# Substitutions in an antibody Fv modelled against plasmid maintenance system killer

The target was plasmid maintenance system killer, from Acetobacteraceae.

Target sequence: MEIDSIAHKGLRRFFETGNAKGLVGDINRLRKMLAFIDAAGSLEELSVPPNYGLHPLTGDRAGTWSMTVTKNWRLTFRVSEAGALLDMTLEDYHGS

Starting Fv, numbered sequentially along each chain: VH: QVQLVQSGAEVKKPGASVKVSCKASGYTVDDSQINWVRQAPGQGLEWMGEIKFENDKTYYDEKFQGRVTMTRDTSISTAYMELSRLRSDDTAVYYCARRPGRKSSAFLYWGQGTTVTVSS VL: DIQMTQSPSFLSASVGDRVTITCRASQSISNKLAWYQQKPEKAPKRLIYKASTLQSGVPSRFSGSGSGTEFTLTISSLQPEDFATYYCQQYDSRPWTFGQGTKLEIK

A model of the two together, with the target as the first chain:
């Protein structure tokens, strides 16, 4: 699937150049996740690896999808009608 | 969803200039770009140039170098294409188009087109 | 600049036919090739990118193949709604260039 837009500046730099400055968490896993997303043909394919934990968010986050990078970090994005991934970002899952 | 909405049709005389706008919505534009592609009546598609939102960098096709200026206003997510010293063979539909992400330059999202007619 | 040459320029076929359109690049573009469908008075619609990857929502009767300099778009069973003009586009290097188009007419 095409990664259309990346809202997070550090993630954008990492995706473009491989430079992980300013990113936290498991960088090697993030690299593998992005490569997998780039190669996948559909959300259905993205859901196959259980350890990535792909699921839709609910409530006021409806329309956003989440994948697990680490215990404390999620990769989130929306999907356009054309099937491309929008506004991809890293979110701190640390609630309280 | 992702939308590119262009300004309305224009009628110009030879020698004038035209400025077409393209407003982007439905996504974060920071890392985005807008390309301009035109199509003369009954003819094929012709790439004119690209502008990047992040740094205002432009790339123009040699055919339009010196007559085309592409600009953007990030505060309103809008790109502009200005073509000067218009000739009758500049009569065409002008599209803005956007490639997804940074690894592909194949256009996924297109504006509705702006008809520019150049006649005396 | 990379020149893109499409063949044929015009094609007339019947519903149910298998249709093949070819596109040749003047130099290798690896797999950096897209196919567009354009209907009258509408913007182009991307069908295929990376030479063979089908755009989401595009019917599976469309397929693309090739790499390097030779590429094909195939419609396996032509439908009435496939009447359109088809363009290839290279995106290996600027300037981005299109083939001249193939107008597909349904008999």
């Amino acid at each position: 699937m095409e990664i259309d837009s990346i809202a997070h500046k550090g993630l954008r730099r990492f995706f473009e150049t491989g430079n992980a400055k300013g990113l936290v968490g498991d960088i090697n896993r993030l690299r593998k996740m992005l490569a997998f997303i780039d190669a996948a043909g559909s959300l259905e394919e993205l859901s196959v690896p259980p350890n990535y934990g792909l699921h839709p968010l609910t409530g006021d986050r409806a329309g956003t999808w989440s994948m697990t990078v680490t215990k404390n970090w999620r990769l989130t994005f929306r999907v356009s009608e054309a099937g491309a991934l929008l506004d991809m970002t890293l979110e701190d899952y640390h609630g309280s | 969803q992702v939308q590119l909405v262009q300004s309305g049709a224009e009628v110009k005389k030879p020698g004038a200039s035209v400025k077409v706008s393209c407003k982007a919505s439905g996504y974060t534009v920071d890392d985005s770009q807008i390309n301009w592609v035109r199509q003369a009546p009954g003819q094929g598609l012709e790439w004119m140039g690209e502008i990047k939102f992040e740094n205002d960098k432009t790339y123009y096709d040699e055919k339009f170098q010196g007559r085309v200026t592409m600009t953007r206003d990030t505060s309103i997510s809008t790109a502009y294409m200005e073509l000067s010293r218009l000739r009758s063979d500049d009569t065409a539909v002008y599209y803005c188009a956007r490639r997804p992400g940074r690894k592909s330059s194949a256009f996924l999202y297109w504006g509705q087109g702006t008809t520019v007619t150049v006649s005396s | 600049d990379i020149q893109m040459t499409q063949s044929p320029s015009f094609l007339s076929a019947s519903v149910g036919d298998r249709v093949t359109i070819t596109c040749r690049a003047s130099q290798s573009i690896s797999n950096k090739l897209a196919w567009y469908q354009q209907k009258p008075e509408k913007a182009p619609k991307r069908l295929i990118y990376k030479a063979s990857t089908l755009q989401s929502g595009v019917p599976s009767r469309f397929s693309g193949s090739g790499s390097g300099t030779e590429f094909t778009l195939t419609i396996s069973s032509l439908q009435p709604e496939d009447f359109a003009t088809y363009y290839c586009q290279q995106y290996d290097s600027r300037p981005w260039t299109f083939g001249q188009g193939t107008k597909l007419e349904i008999k």

All structures and outcomes were computed, not measured, with each effect drawn from a comparison of predicted interfaces.

## 1. Heavy D31Y/P100A/K103P

In the starting design, heavy D31 formed a salt bridge with target R12, heavy P100 lay against target E2 and D4, and heavy K103 grazed target F15. The variant scored level with the start, which remained the running best. Heavy Y31 rested on target R12, heavy A100 kept only target E2, and heavy P103 met target E16. Gains and losses may have cancelled.

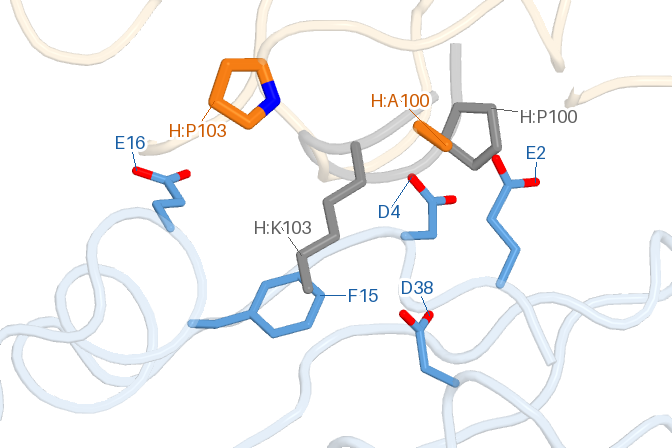
Heavy P100A/K103P is shown near target E2, D4, F15 and E16, with old side chains gray, new ones orange and target residues blue. Dashes in these pictures mark polar contacts in a single prediction; the discussion ignores those that don't recur across predictions.

## 2. Heavy T28S

Heavy T28, in CDR-H1, hydrogen-bonded to target D87 through its backbone and side chain. Predicted binding was essentially unchanged, and the substitution was not kept. Serine only brushed D87, suggesting that these bonds contributed little.

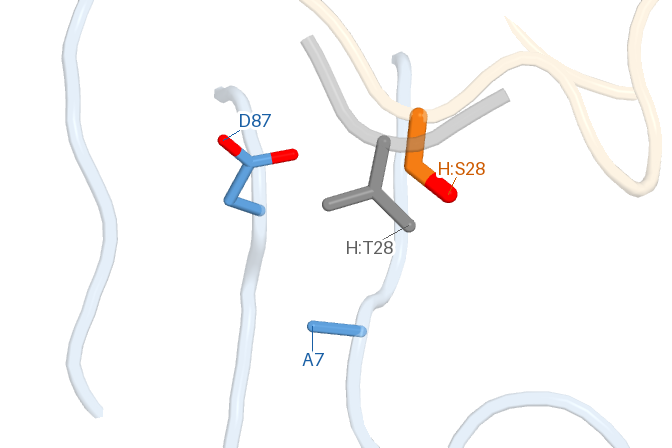
Heavy T28S is shown beside target A7 and D87.

## 3. Heavy T28S/D31S/R102H

Heavy T28 bonded to target D87, while heavy D31 and R102 formed salt bridges with target R12 and E16, respectively. This combination was predicted to strengthen binding and became the running best. Heavy S28 kept the D87 bonds, and heavy S31 hydrogen-bonded to R12. Heavy H102 settled against target S5, I6, R12 and E16, bonding to E16 and the I6 backbone. Broader packing may have outweighed the lost salt bridges, although no single substitution could be credited.

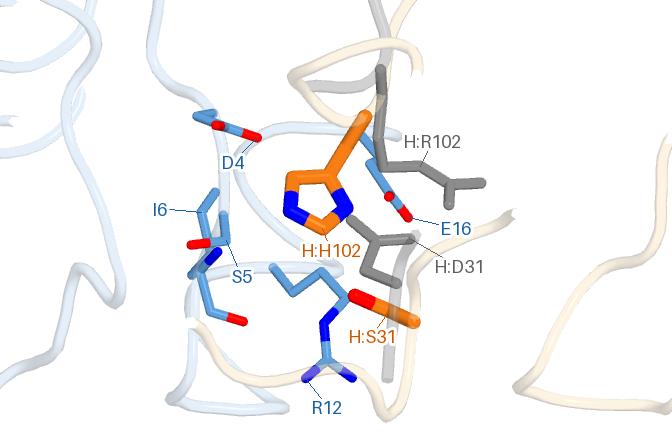
Heavy D31S/R102H is shown with target S5, I6, R12 and E16.

## 4. Heavy R98Y

Heavy R98, at the base of CDR-H3, formed a salt bridge with target D4. The variant scored far below the running best and was discarded. The complex could not be modelled reliably, but a neutral, bulky ring was probably a poor replacement for a positive charge facing aspartate.

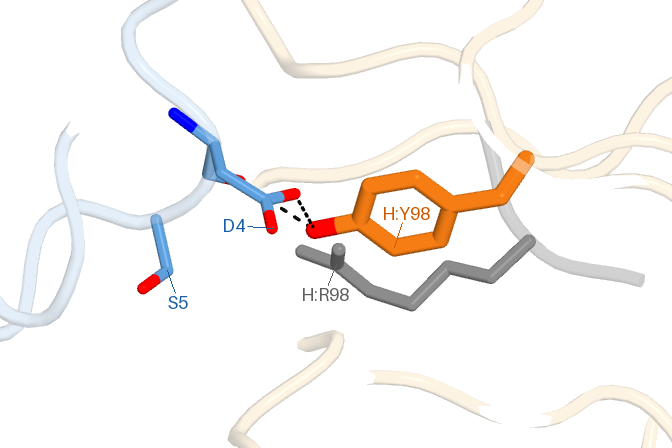
Heavy R98Y is shown with target D4 and S5.

## 5. Heavy G101V and light K32N

Heavy G101, in CDR-H3, held target D4 through backbone hydrogen bonds, whereas light K32 had no persistent target contact. The pair scored above the running best and was carried forward. Heavy V101 nestled against target I3, D4, S5 and I6, pairing its backbone with those of I3 and D4. Heavy E54 gained a salt bridge to target R12 as heavy S31 lost its hydrogen bond there, and light N32 stayed off the interface. Valine plausibly filled space that glycine left empty, though this comparison did not separate the substitutions.

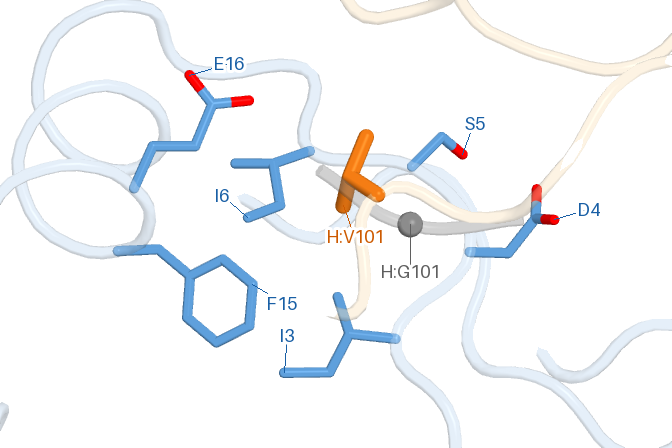
Heavy G101V is shown alongside target I3, D4, S5 and I6.

## 6. Heavy Y27M/S105V/Y109R

Heavy Y27 skimmed target S5, R78, L86 and D87, and heavy S105 hydrogen-bonded to target E2. Heavy Y109 lay against target D4 and A82 and bonded to S80. Together the substitutions were predicted to weaken binding greatly, and none was kept. No dependable binding arrangement emerged. Loss of the tyrosines may have contributed, but the cause was not isolated.

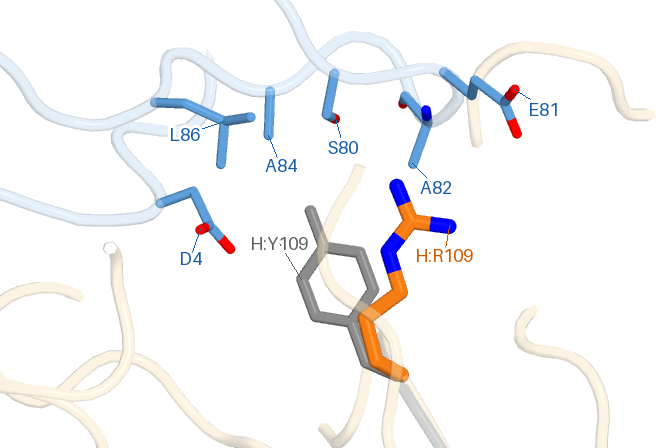
Heavy Y109R is overlaid on the earlier design's pose, near target D4, S80 and A82.

## 7. Heavy Y27G

The ring of heavy Y27 made only glancing contact with target S5, R78, L86 and D87. Glycine scored below the running best, so tyrosine stayed. The new residue still grazed R78 and D87. With so little contact lost, the tyrosine may instead have mattered by supporting the shape of CDR-H1.

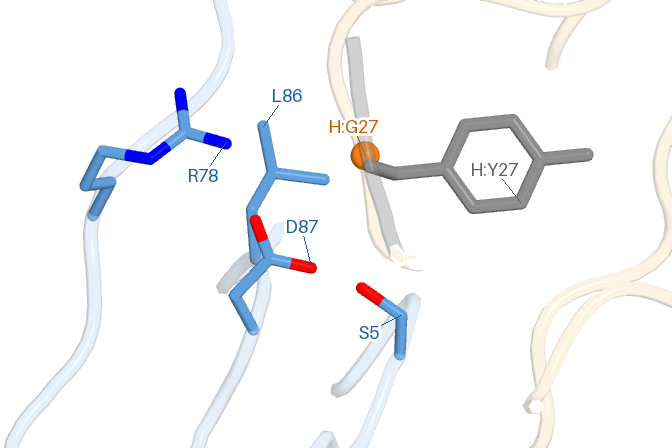
Heavy Y27G is shown with target S5, R78, L86 and D87.

## 8. Heavy N55D/H102R/K103R

Heavy N55, in CDR-H2, had no lasting target contact, and heavy K103 brushed target F15 and E16. Heavy H102 by now lay against target E2 and D38, hydrogen-bonding to D38 and the I3 backbone. The variant was predicted to strengthen binding and replaced the running best.

The restored heavy R102 leaned on target F15 and formed a salt bridge with target D38, while heavy D55 and R103 made no stable contacts. Heavy E54 gained a salt bridge to target K9, and heavy V101 reached target R12 and E16 but lost its backbone bond to I3. Arginine may have suited position 102 better once it could pair with D38, though its contribution was not isolated.

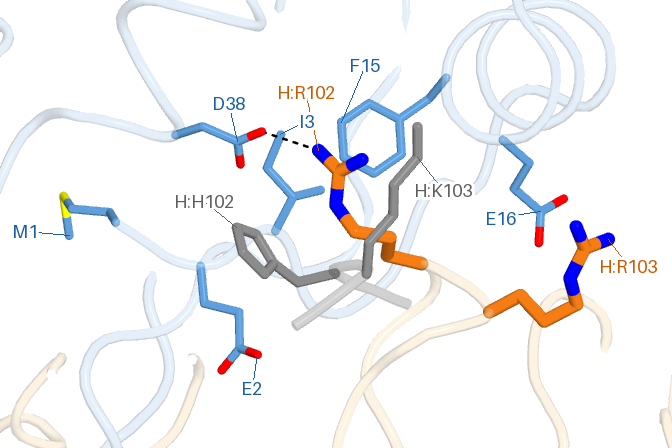
Heavy H102R/K103R is shown with target E2, I3, F15, E16 and D38.

## 9. Heavy S28T

Heavy S28 touched target A7 and hydrogen-bonded to target D87. The reversion scored about the same as the running best, and serine was retained. Threonine made the same contacts, so its extra methyl group appeared unimportant.

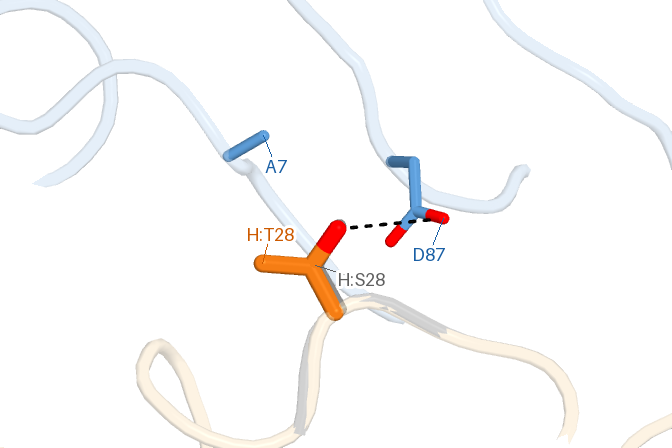
Heavy S28T is shown beside target A7 and D87.

## 10. Heavy V101G

Heavy V101 sat among target I3, D4, I6, R12, F15 and E16, with a backbone bond to D4. Returning to glycine was predicted to weaken binding sharply, and valine stayed. Backbone bonding survived, but the packing vanished, as did the salt bridges from heavy E54 to target K9 and R12 and from heavy R102 to target D38. Valine therefore seemed both to fill a partly hydrophobic patch and to position the surrounding charge pairs.

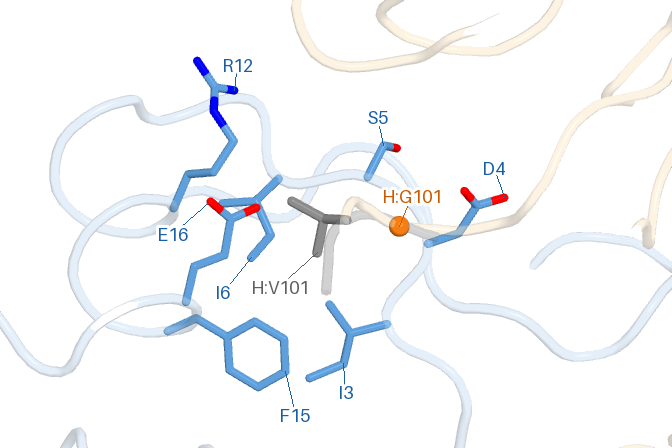
Heavy V101G is shown among target I3, D4, I6, R12, F15 and E16.

## 11. Heavy Y27F

Heavy Y27 lightly touched target S5, R78, L86 and D87. With its hydroxyl removed, the variant scored below the running best and was dropped. Phenylalanine made the same faint contacts, which left the apparent preference for the hydroxyl unexplained.

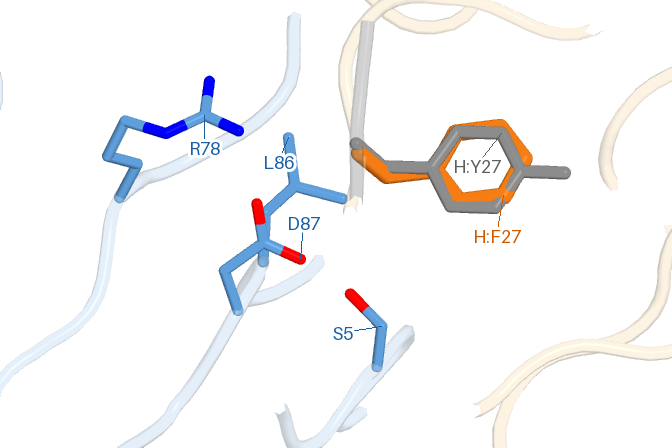
Heavy Y27F is shown with target S5, R78, L86 and D87.

## 12. Heavy S31N/V101G/L108I

Heavy S31 touched target R12 and bonded to the target I6 backbone, heavy V101 occupied the patch around target I3, I6 and F15, and heavy L108 rested on target A82. The variant scored far below the running best and was set aside. Heavy N31 and I108 preserved their predecessors' contacts, but heavy G101 lost the packing and heavy R102 again parted from target D38. Glycine was the likely cause, since it had produced a large drop alone.

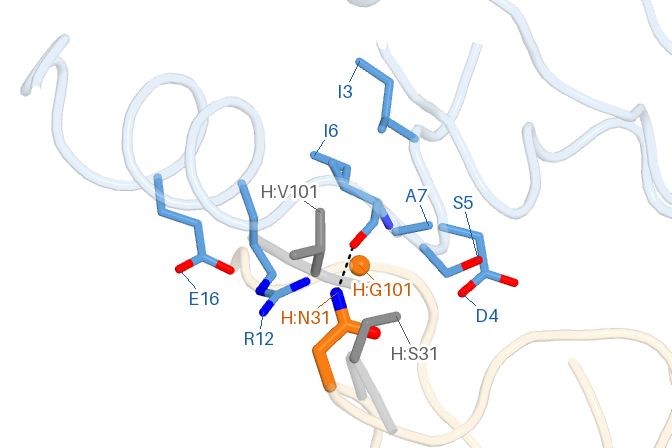
Heavy S31N/V101G is shown with target I3, D4, I6 and R12.

## 13. Heavy G26N/V101L and light Y49T

The backbone of heavy G26 bonded to target R78, heavy V101 filled its patch beside target I6 and F15, and framework residue light Y49 lay against target E2. Binding was predicted to weaken markedly, leaving the running best in place. Heavy N26 kept the backbone bond and heavy L101 much of the packing, but light T49 lost E2 and heavy E54 lost target K9. The missing ring, the larger leucine or reduced backbone freedom at heavy position 26 could each have contributed.

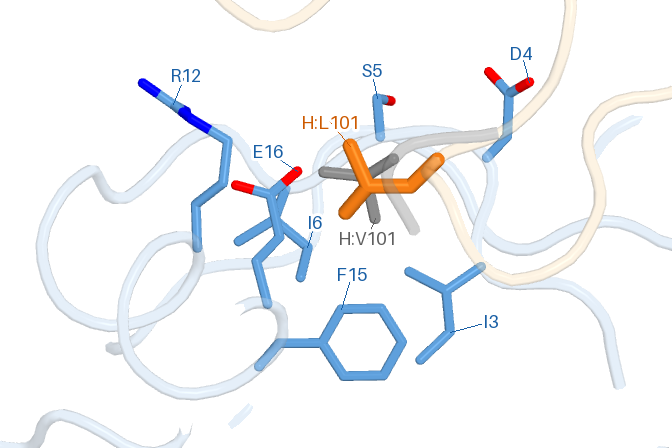
Heavy V101L is shown among target I3, D4, I6, R12, F15 and E16.

## 14. Heavy S104K

Heavy S104, in CDR-H3, made no consistent contact with the target. Lysine scored above the running best and was carried forward. It made no consistent contact either, so direct interactions did not explain the gain. Longer-range attraction to the acidic target residues around this loop was one possibility.

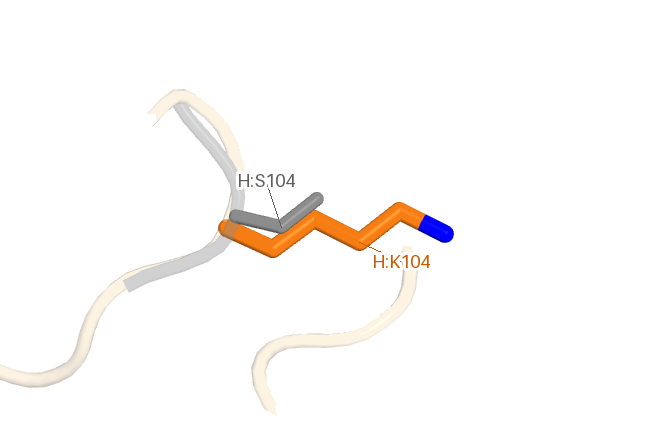
Heavy S104K is shown with no target residue near enough to draw.

## 15. Heavy P100Y/R102K

Heavy P100 lay against target E2 and D4, while heavy R102 touched target F15 and paired with target D38. The substitutions were predicted to weaken binding substantially and were not adopted. Heavy Y100 added a hydrogen bond to E2, but heavy K102 shifted to target E16, and heavy V101 lost its backbone bond to D4. Heavy E54 left target K9 and approached the similarly charged E16. Either substitution may have altered how the loop was seated.

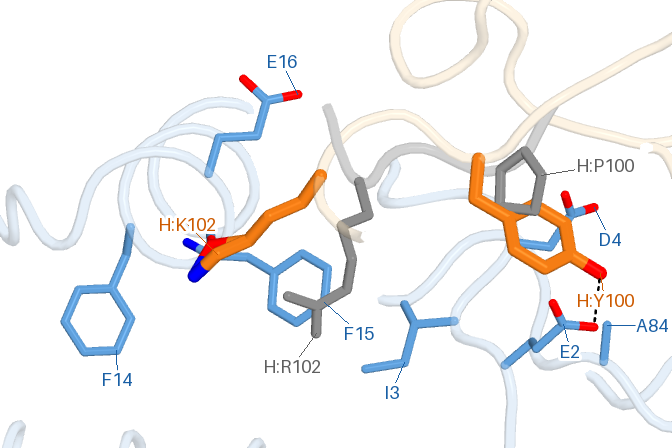
Heavy P100Y/R102K is shown with target E2, D4, F15 and E16.

## 16. Heavy R99E

Heavy R99, in CDR-H3, only grazed target D4. The charge reversal scored far below the running best and was rejected. Glutamate had no stable target contact, and heavy V101 and Y109 lost packing against target D4 and A82, respectively. The salt bridge from heavy R102 to target D38 also disappeared. Repulsion from the acidic surface or a change in loop shape could account for these scattered losses.

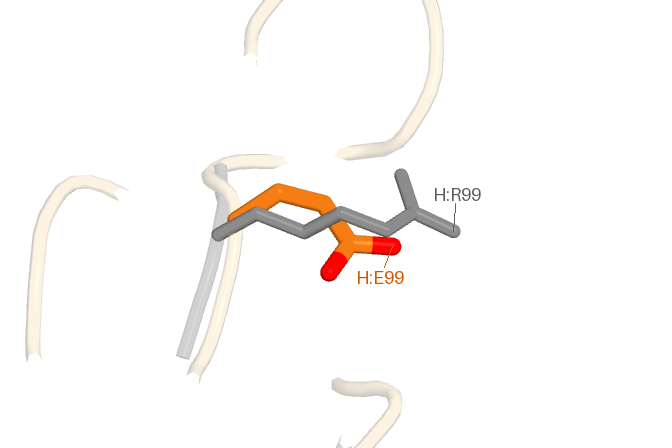
Heavy R99E is shown with no target residue within drawing range.

## 17. Heavy S28E/S31T/R98H

Heavy S28 touched target A7 and bonded through its backbone to target D87, heavy S31 rested on target R12, and heavy R98 paired with target D4. The variant was predicted to weaken binding greatly and was not kept. Heavy E28 and T31 retained those contacts, but heavy H98 offered D4 only a hydrogen bond, and heavy E54 lost target K9. Loss of the D4 salt bridge was a plausible cause, consistent with R98Y, although the other substitutions may have contributed.

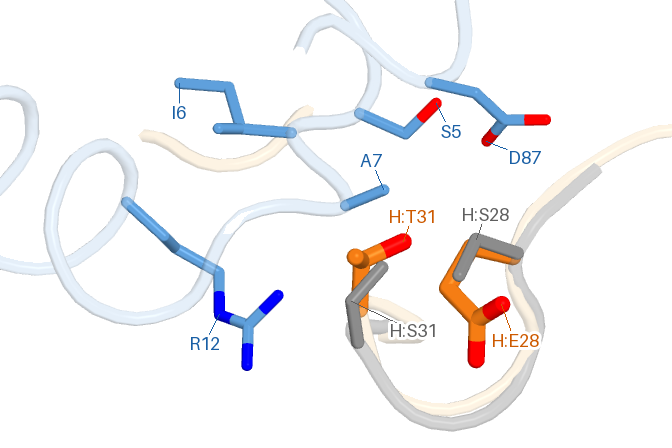
Heavy S28E/S31T is shown with target S5, I6, A7, R12 and D87.

## Final design and predicted preferences

Variant 14 was the overall best and scored far above the start, with a confidently predicted interface. It carried heavy T28S/D31S/N55D/G101V/K103R/S104K and light K32N.

Final sequence: VH: QVQLVQSGAEVKKPGASVKVSCKASGYSVDSSQINWVRQAPGQGLEWMGEIKFEDDKTYYDEKFQGRVTMTRDTSISTAYMELSRLRSDDTAVYYCARRPVRRKSAFLYWGQGTTVTVSS VL: DIQMTQSPSFLSASVGDRVTITCRASQSISNNLAWYQQKPEKAPKRLIYKASTLQSGVPSRFSGSGSGTEFTLTISSLQPEDFATYYCQQYDSRPWTFGQGTKLEIK

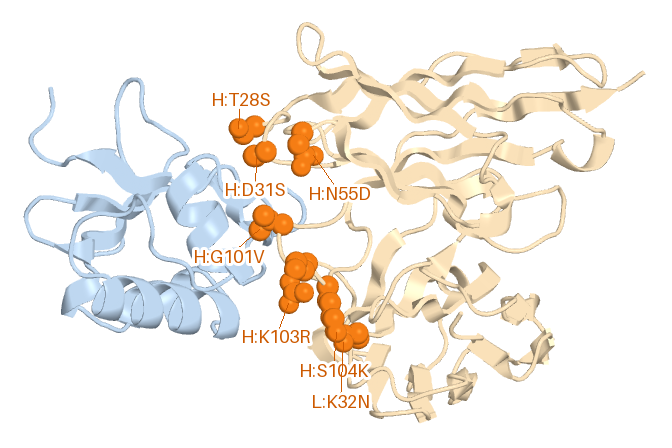
The final complex is shown with the target pale blue, the binder pale orange and side chains that differ from the start as orange spheres.

The predictions favored an interface centered on CDR-H3, with a compact hydrophobic valine at heavy 101 packed among target I3, I6 and F15 and backbone-bonded to target D4. Complementary charges surrounded it: heavy R98 with target D4, heavy R102 with target D38, light R46 with target E2, and heavy E54 with target K9 and R12. The rings of heavy Y109 and light Y49 lay against target D4 and E2, though neither was tested alone.

Despite little direct contact, the models also preferred tyrosine at heavy 27 and positive side chains at heavy 99 and 104, while heavy 28 accepted serine or threonine. They disfavored glycine at heavy 101, replacement of heavy R98 or Y27, and a negative charge at heavy 99.